# Mutating a minibinder against a Rhodobacterales HPt domain

A histidine stands out on the helical surface of this target, an HPt domain-containing protein from Rhodobacterales. The site around it mixes acidic residues, arginines and hydrophobic side chains. The binder is an 82-residue miniprotein with three helices. Every structure and outcome here is a computational prediction, and none comes from an assay.

Target sequence: MIDWTRVADLHDEIGEAGFNEVVEVFVQEMDSIVAQLRDAPEPHQLEMTLHALRGGLLNLGFTHVSALCQQGEALAAKGHPDQVDTRSIVQGYDAACQIFLSEVAQRLGHKASAG

Starting binder: RRRRRRRRRRRRRRERRELYSEEYDAAEGKIKLKWEEERLKHREEKLKQTKDPQKREALRFLIRLLRVTIQDFEEVLEEKEQ

A model of the two together, with the target as the first chain:
């Protein structure tokens, strides 16, 4: 579901002090894009929307949802935006976010809080 | 430590290049590249409006990350045109 090796690579690249803020800003951006899929997605913009989401999710290590976005992007590019399973993409994103937020500290092996 | 970071970057870049190279012809790739450049402008505009120093640093990182992605994609498109 989540590529924790990529998450750890991202954490090393950013540094501990900045990691949470980068993730927060990144997730806010992804949430804004996913919101376009929750309502009545515009068929003419679906390819562009899924391309943006695919790239962002891959950077966060959400490799499964990114692959769903890639499949949808390809369908939309071939003239079949009505066949894109946006519900599965939205549901997968929401599940990946819950897993990520609940597990990231454990997966990165960070120190337990003193308080 | 620096060698591991460079190795991880090369692996990520290679994976992106393989995906984009297989899916997009040159004309499609130019359109996708334009979409990434518009996203970069959006992040740059958001940075100008952001005052919180921690959020500014986060946006600078995200801008740098997107510039690397754009550069990787430009290299793939140049290879296809050769």
């Amino acid at each position: 579901m989540i590529d924790w090796t990529r998450v750890a690579d991202l954490h090393d690249e950013i540094g501990e002090a900045g990691f949470n803020e980068v993730v927060e800003v990144f997730v806010q951006e992804m949430d804004s894009i996913v919101a376009q899929l929750r309502d009545a997605p515009e068929p003419h913009q679906l390819e562009m929307t899924l391309h943006a989401l695919r790239g962002g999710l891959l950077n966060l290590g959400f490799t499964h949802v990114s692959a769903l976005c890639q499949q949808g992007e390809a369908l939309a590019a071939k003239g079949h935006p009505d066949q894109v399973d946006t519900r599965s993409i939205v549901q997968g994103y929401d599940a990946a976010c819950q897993i990520f937020l609940s597990e990231v500290a454990q997966r990165l092996g960070h120190k337990a809080s003193a308080g | 430590r620096r060698r591991r970071r460079r190795r991880r970057r090369r692996r990520r870049r290679r994976e992106r290049r393989e995906l984009y190279s297989e899916e997009y012809d040159a004309a499609e790739g130019k359109i996708k590249l334009k979409w990434e450049e518009e996203r970069l402008k959006h992040r740059e505009e958001k940075l100008k409006q952001t005052k919180d120093p921690q959020k500014r640093e986060a946006l600078r990182f995200l801008i740098r990350l997107l510039r690397v992605t754009i550069q990787d994609f430009e290299e793939v498109l140049e290879e296809k045109e050769q």

Mutations are always in the binder, and each design is built on the best design so far.

## Design 1

E to M at position 15, R to L at 16, K to N at 32 and L to S at 65: a large predicted regression from the starting binder. The variant cannot be placed reliably on the target. Binder K32 originally lies against target H51 and forms salt bridges with target E47 and E73, which a short, neutral asparagine cannot do. The other mutated residues only graze the target, so K32 is the likeliest cause, though it is not tested alone.

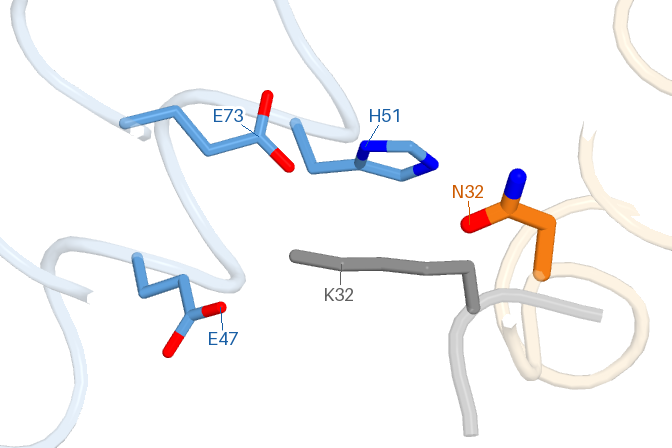
K to N at position 32 near target E47, H51 and E73, with the old side chain gray, the new one orange and target residues blue. These views use one predicted model apiece and draw its polar contacts as dashes; the description keeps to bonds found in a majority of the models.

## Design 2

The mutant with R to F at position 12 and L to R at 62 looks like a big step backward in predicted binding. Helix 1 loses the salt bridge from position 12 to target E13, and helix 3 loses the leucine's hold on target V22, V25 and F26. The binder docks differently, with neither new side chain settling against the target.

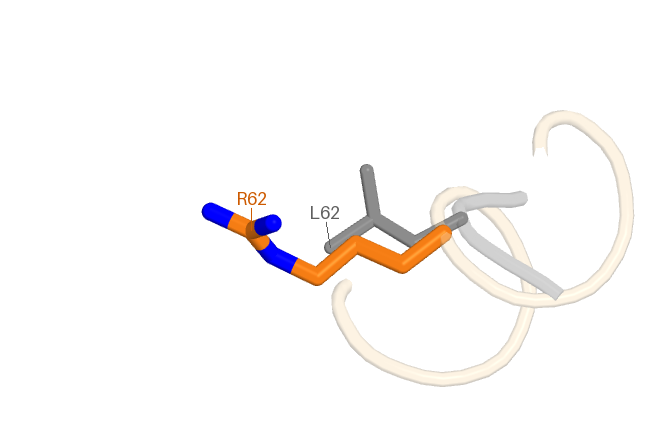
L to R at position 62, with the old binder overlaid on the new pose and no target residue near enough to draw.

## Design 3

Changing Y to E at position 20, R to I at 43, L to F at 62 and L to M at 65 decreases predicted affinity. Binder F62 keeps the leucine's hydrophobic partners. Binder I43 touches target E29 without pairing with its charge, a job that binder K46 takes over. Salt bridges to target E13 and R54 disappear elsewhere, so the cost may be spread across the interface.

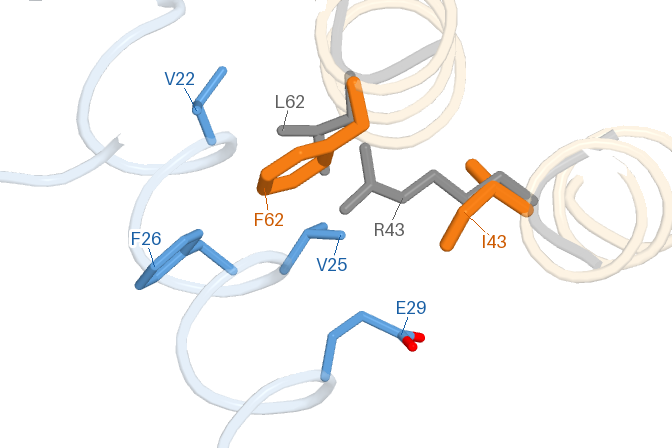
L to F at position 62 and R to I at 43, with target V22, V25, F26 and E29.

## Design 4

Introducing Y to A at position 24, K to S at 32, R to S at 39 and K to R at 55 sharply lowers predicted binding. No dependable complex emerges. In the starting binder, loop residue Y24 hydrogen-bonds to target H51, R54 and E73, while K32 and R39 on helix 2 pair with target glutamates. Shortening them together probably strips the polar anchors around the histidine.

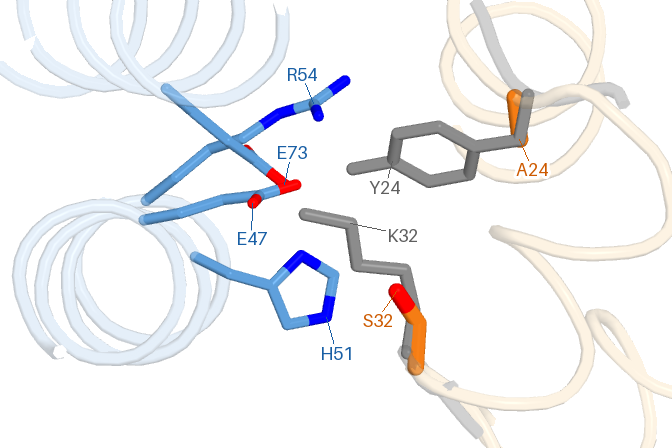
K to S at position 32 and Y to A at 24, overlaid on the earlier pose with target E47, H51, R54 and E73.

## Design 5

Against the starting binder, the variant with Q to K at position 54 and K to Y at 55 roughly ties on predicted affinity. Both helix 3 positions still touch target E21. The tyrosine adds a hydrogen bond to target E24, while binder A58 slips off target V25. The changes may cancel, and neither mutation is kept.

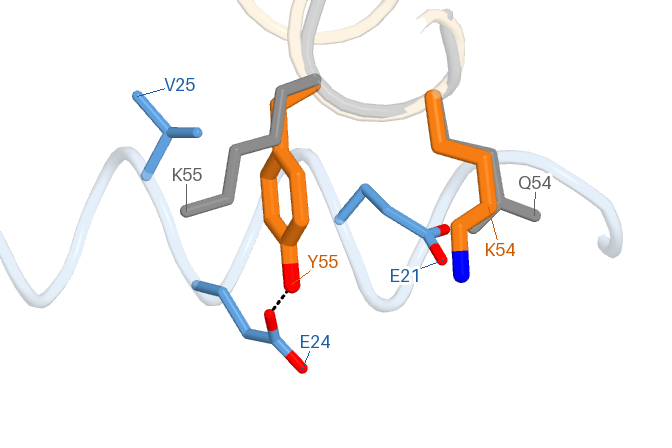
K to Y at position 55 and Q to K at 54, with target E21, E24 and V25.

## Design 6

In the modelled complex, R to G at position 8, R to K at 43, F to H at 61 and L to Y at 62 together reduce affinity. Binder K43 preserves the salt bridge to target E29, but glycine gives up the contact with target D9. The smaller, more polar histidine keeps target I14 and V22 while losing L10 and E13. Binder Y62 trades target V22 for E29. Thinner hydrophobic cover is a plausible cause.

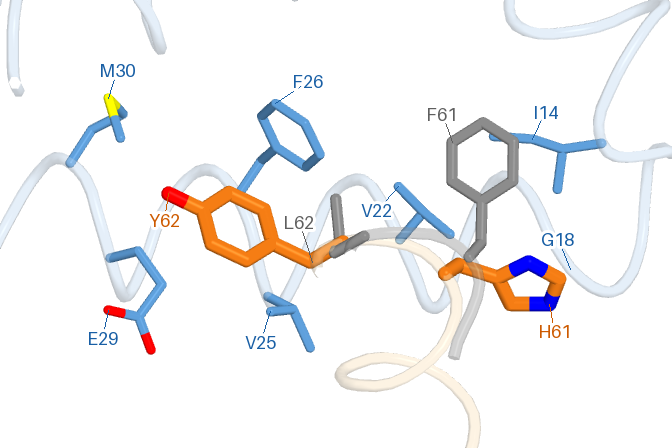
F to H at position 61 and L to Y at 62, with target I14, V22, V25, F26 and E29.

## Design 7

R to F at position 12, E to D at 36, Q to K at 54 and L to S at 66: a predicted improvement on the starting binder. In place of the salt bridge to target E13, binder F12 rests against target R6 and L58, where an aromatic ring suits both the arginine and the leucine. Binder D36 keeps the hydrogen bond to target H51 and sits more snugly against it. Binder K54 stays by target E21, and S66 makes no lasting contact.

The phenylalanine is an appealing explanation, but it finds no partner in design 2, so context seems to matter. All four mutations carry forward.

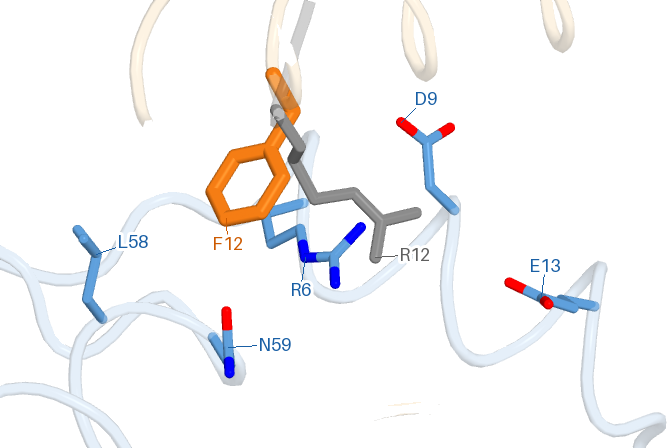
R to F at position 12, with target R6, D9, E13, L58 and N59.

## Design 8

The mutant with K to H at position 32, R to T at 39, L to Y at 62 and L to V at 65 looks far weaker than design 7 in the prediction. Binder H32 hydrogen-bonds to target E47, H51 and E73, but the lysine's salt bridges are gone. Binder T39 loses the arginine's reach to target I33 and A52, while positions 62 and 65 keep their neighbors. Hydrogen bonds may be a poor substitute for charge between these glutamates.

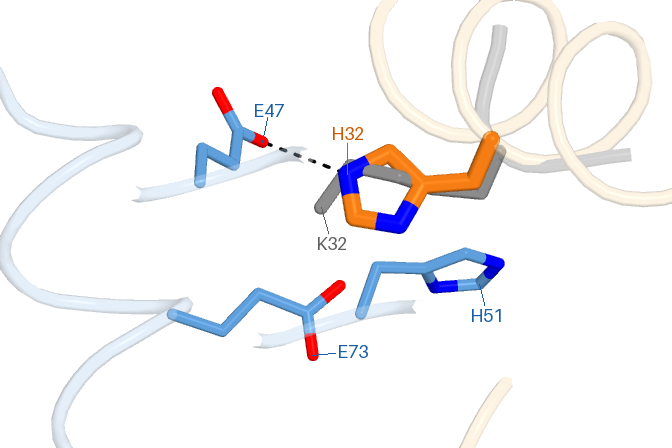
K to H at position 32, with target E47, H51 and E73.

## Design 9

Changing E to D at position 23 and L to R at 62 greatly decreases predicted affinity. The binder shifts to another pose. The shorter aspartate lies by target H51, without the glutamate's salt bridge to target R54. Binder R62 finds no stable partner where leucine covers target V22 and V25. Either mutation could drive the shift.

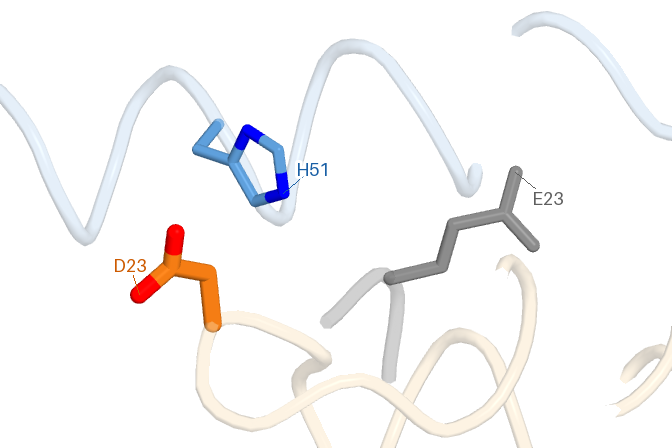
E to D at position 23 beside target H51, with the old binder overlaid on the new pose.

## Design 10

Introducing F to S at position 12 and Y to K at 24 lowers predicted binding. Serine only brushes target R6 and misses L58. Lysine makes none of the tyrosine's contacts with target H51 and E73, even though its charge might seem to suit the glutamate. Both positions appear to benefit from a ring, though their effects cannot be separated.

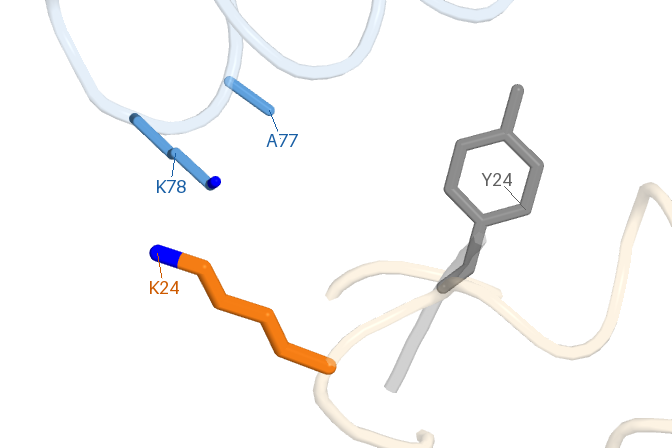
Y to K at position 24 near target A77 and K78, with the old binder overlaid on the new pose.

## Design 11

Against design 7, the variant with R to K at position 5, R to Y at 11, F to Y at 12 and A to R at 58 loses heavily on predicted affinity. Binder K5 lets go of target D12, Y11 meets target R6 and D9, and Y12 swaps target L58 for a hydrogen bond to N59. Binder R58 pairs with target E24 but leaves the alanine's spot against E21 and V22. Arginine may be too bulky for that close approach.

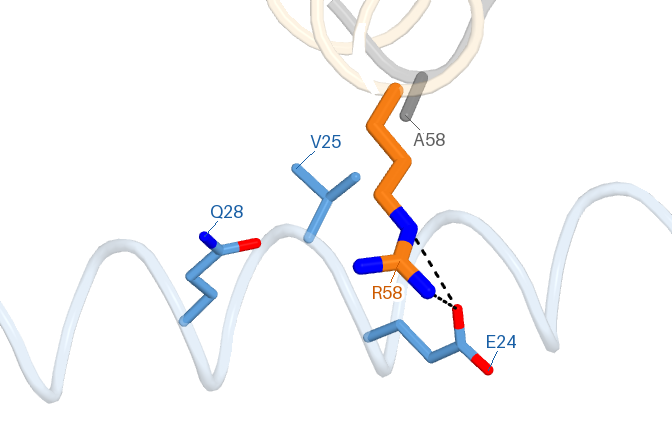
A to R at position 58 near target E24, V25 and Q28, with the old binder overlaid on the new pose.

## Design 12

In the modelled complex, R to S at position 5 with L to R at 19 enhances affinity. The serine hydrogen-bonds to target D9 instead of touching D12, and binder R9 gains a salt bridge to target E13. Binder R19 abandons target L58 and sits near the like-charged target R54, which does not explain a gain. A better seating of helix 1 may outweigh that repulsion. Both mutations carry forward.

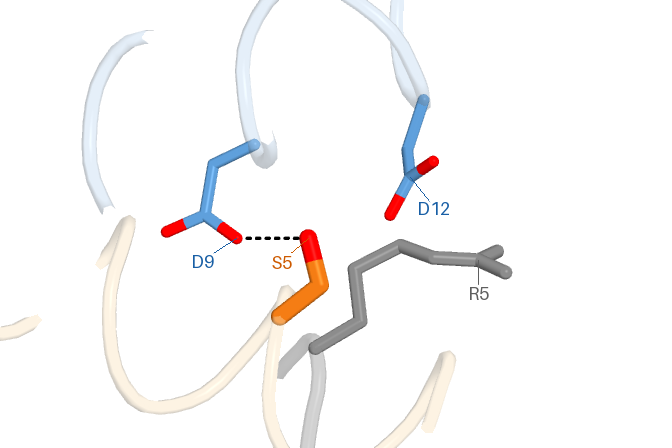
R to S at position 5, with target D9 and D12.

## Design 13

S to T at position 5, R to E at 8, Y to W at 24 and K to A at 54: essentially no predicted change from design 12. Target D9 loses its hydrogen bond and salt bridge and now faces a like charge in binder E8. Binder W24 still leans on target H51 without the tyrosine's hydrogen bonds, and A54 still touches target E21. Small packing gains elsewhere may compensate, but the contacts do not fully explain the tie. Design 12 stays.

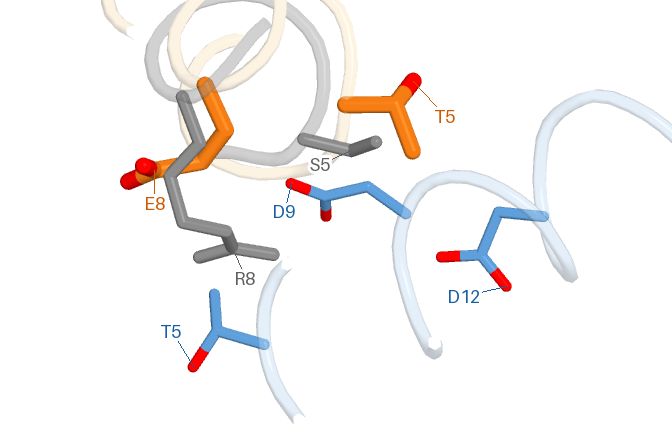
R to E at position 8 and S to T at 5, with target T5, D9 and D12.

## Design 14

Honestly, the mutant with K to R at position 46 and R to M at 64 looks like a wash in predicted binding. Binder R46 on helix 2 adds a hydrogen bond to target Q28 and a salt bridge to E29, while M64 just skims target E13. Binder K55 and L65 lose contacts, perhaps offsetting the gain. Neither mutation is kept.

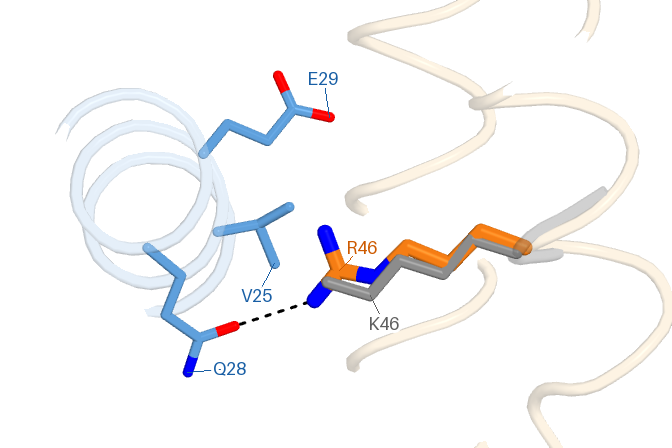
K to R at position 46, with target V25, Q28 and E29.

## Design 15

Changing F to Q at position 12, G to A at 29, R to A at 39 and L to R at 62 steeply decreases predicted affinity. The binder has no trustworthy placement. Position 29 has no contact to lose, but the others meet target R6 and L58, I33 and A52, and V22, V25 and F26 respectively. Disturbing contacts on every helix at once is probably too much.

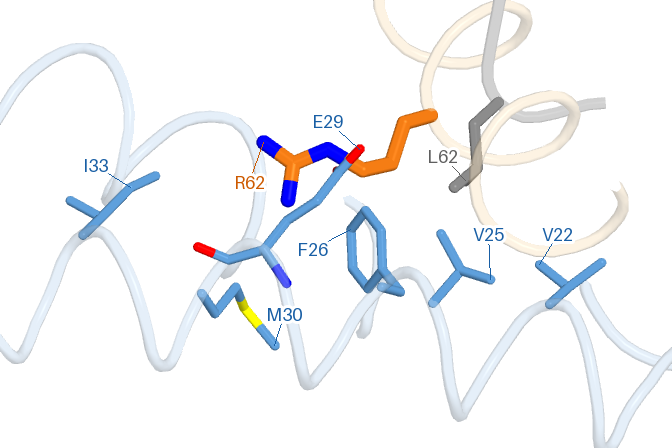
L to R at position 62, overlaid on the earlier pose with target V22, V25, F26 and E29.

## Design 16

Introducing I to K at position 31, E to A at 57, L to R at 62 and F to Y at 73 raises predicted binding. Binder K31 adds a salt bridge to target E47. Binder R62 lays its aliphatic stem along target V25 and F26 and pairs its tip with E29, suiting this border between hydrophobic and acidic surface. Binder A57 and Y73 stay clear of the target, and binder Y24 loses touch with target H51.

The same arginine appears in designs 2, 9 and 15, each of which also alters an established contact at position 12 or 23. Its value probably depends on the rest of the interface holding. All four mutations are kept, with no single one credited.

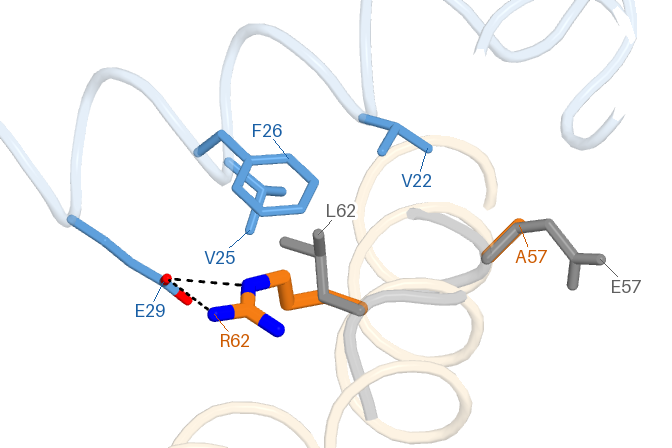
L to R at position 62 and E to A at 57, with target V22, V25, F26 and E29.

## What the predictions favor

Design 16 is the best overall, with a confidently modelled interface and far better predicted binding than the start.

Final binder: RRRRSRRRRRRFRRERRERYSEEYDAAEGKKKLKWDEERLKHREEKLKQTKDPKKRAALRFRIRLSRVTIQDYEEVLEEKEQ

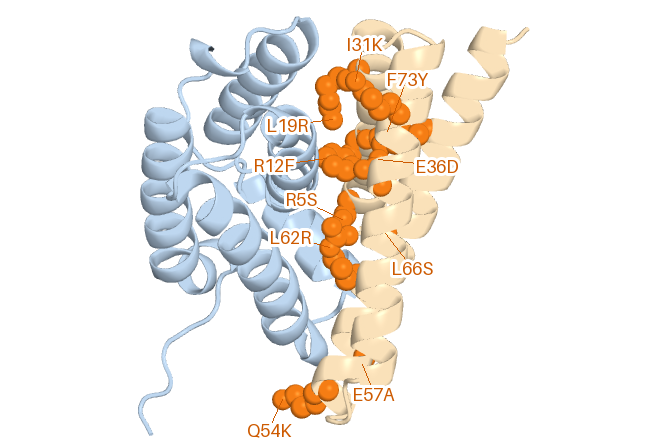
The final complex, with the target pale blue, the binder pale orange and side chains that differ from the start as orange spheres.

Around target H51, the predictions favor lysines at binder positions 31 and 32 for the neighboring glutamates, an aromatic residue at 24, and an acid at 36 to hydrogen-bond to the histidine. Binder W35 lies against target E47, M48 and H51, though it is never varied. Long arginines at 39 and 43 reach target I33 and A52, and target E29, respectively.

On helix 1, they favor phenylalanine at 12 against target R6 and L58, and glutamate at 23 opposite target R54. Helix 3 covers the hydrophobic strip of target I14, V22, V25 and F26 with a small residue at 58, phenylalanine at 61, and leucine or, in the right setting, arginine at 62.

Since mutations always come in groups, these preferences are inferences. The predictions argue against shortening binder K32 or R39, removing the rings at 12, 24 or 61, crowding position 58, or adding peripheral salt bridges at the expense of these contacts.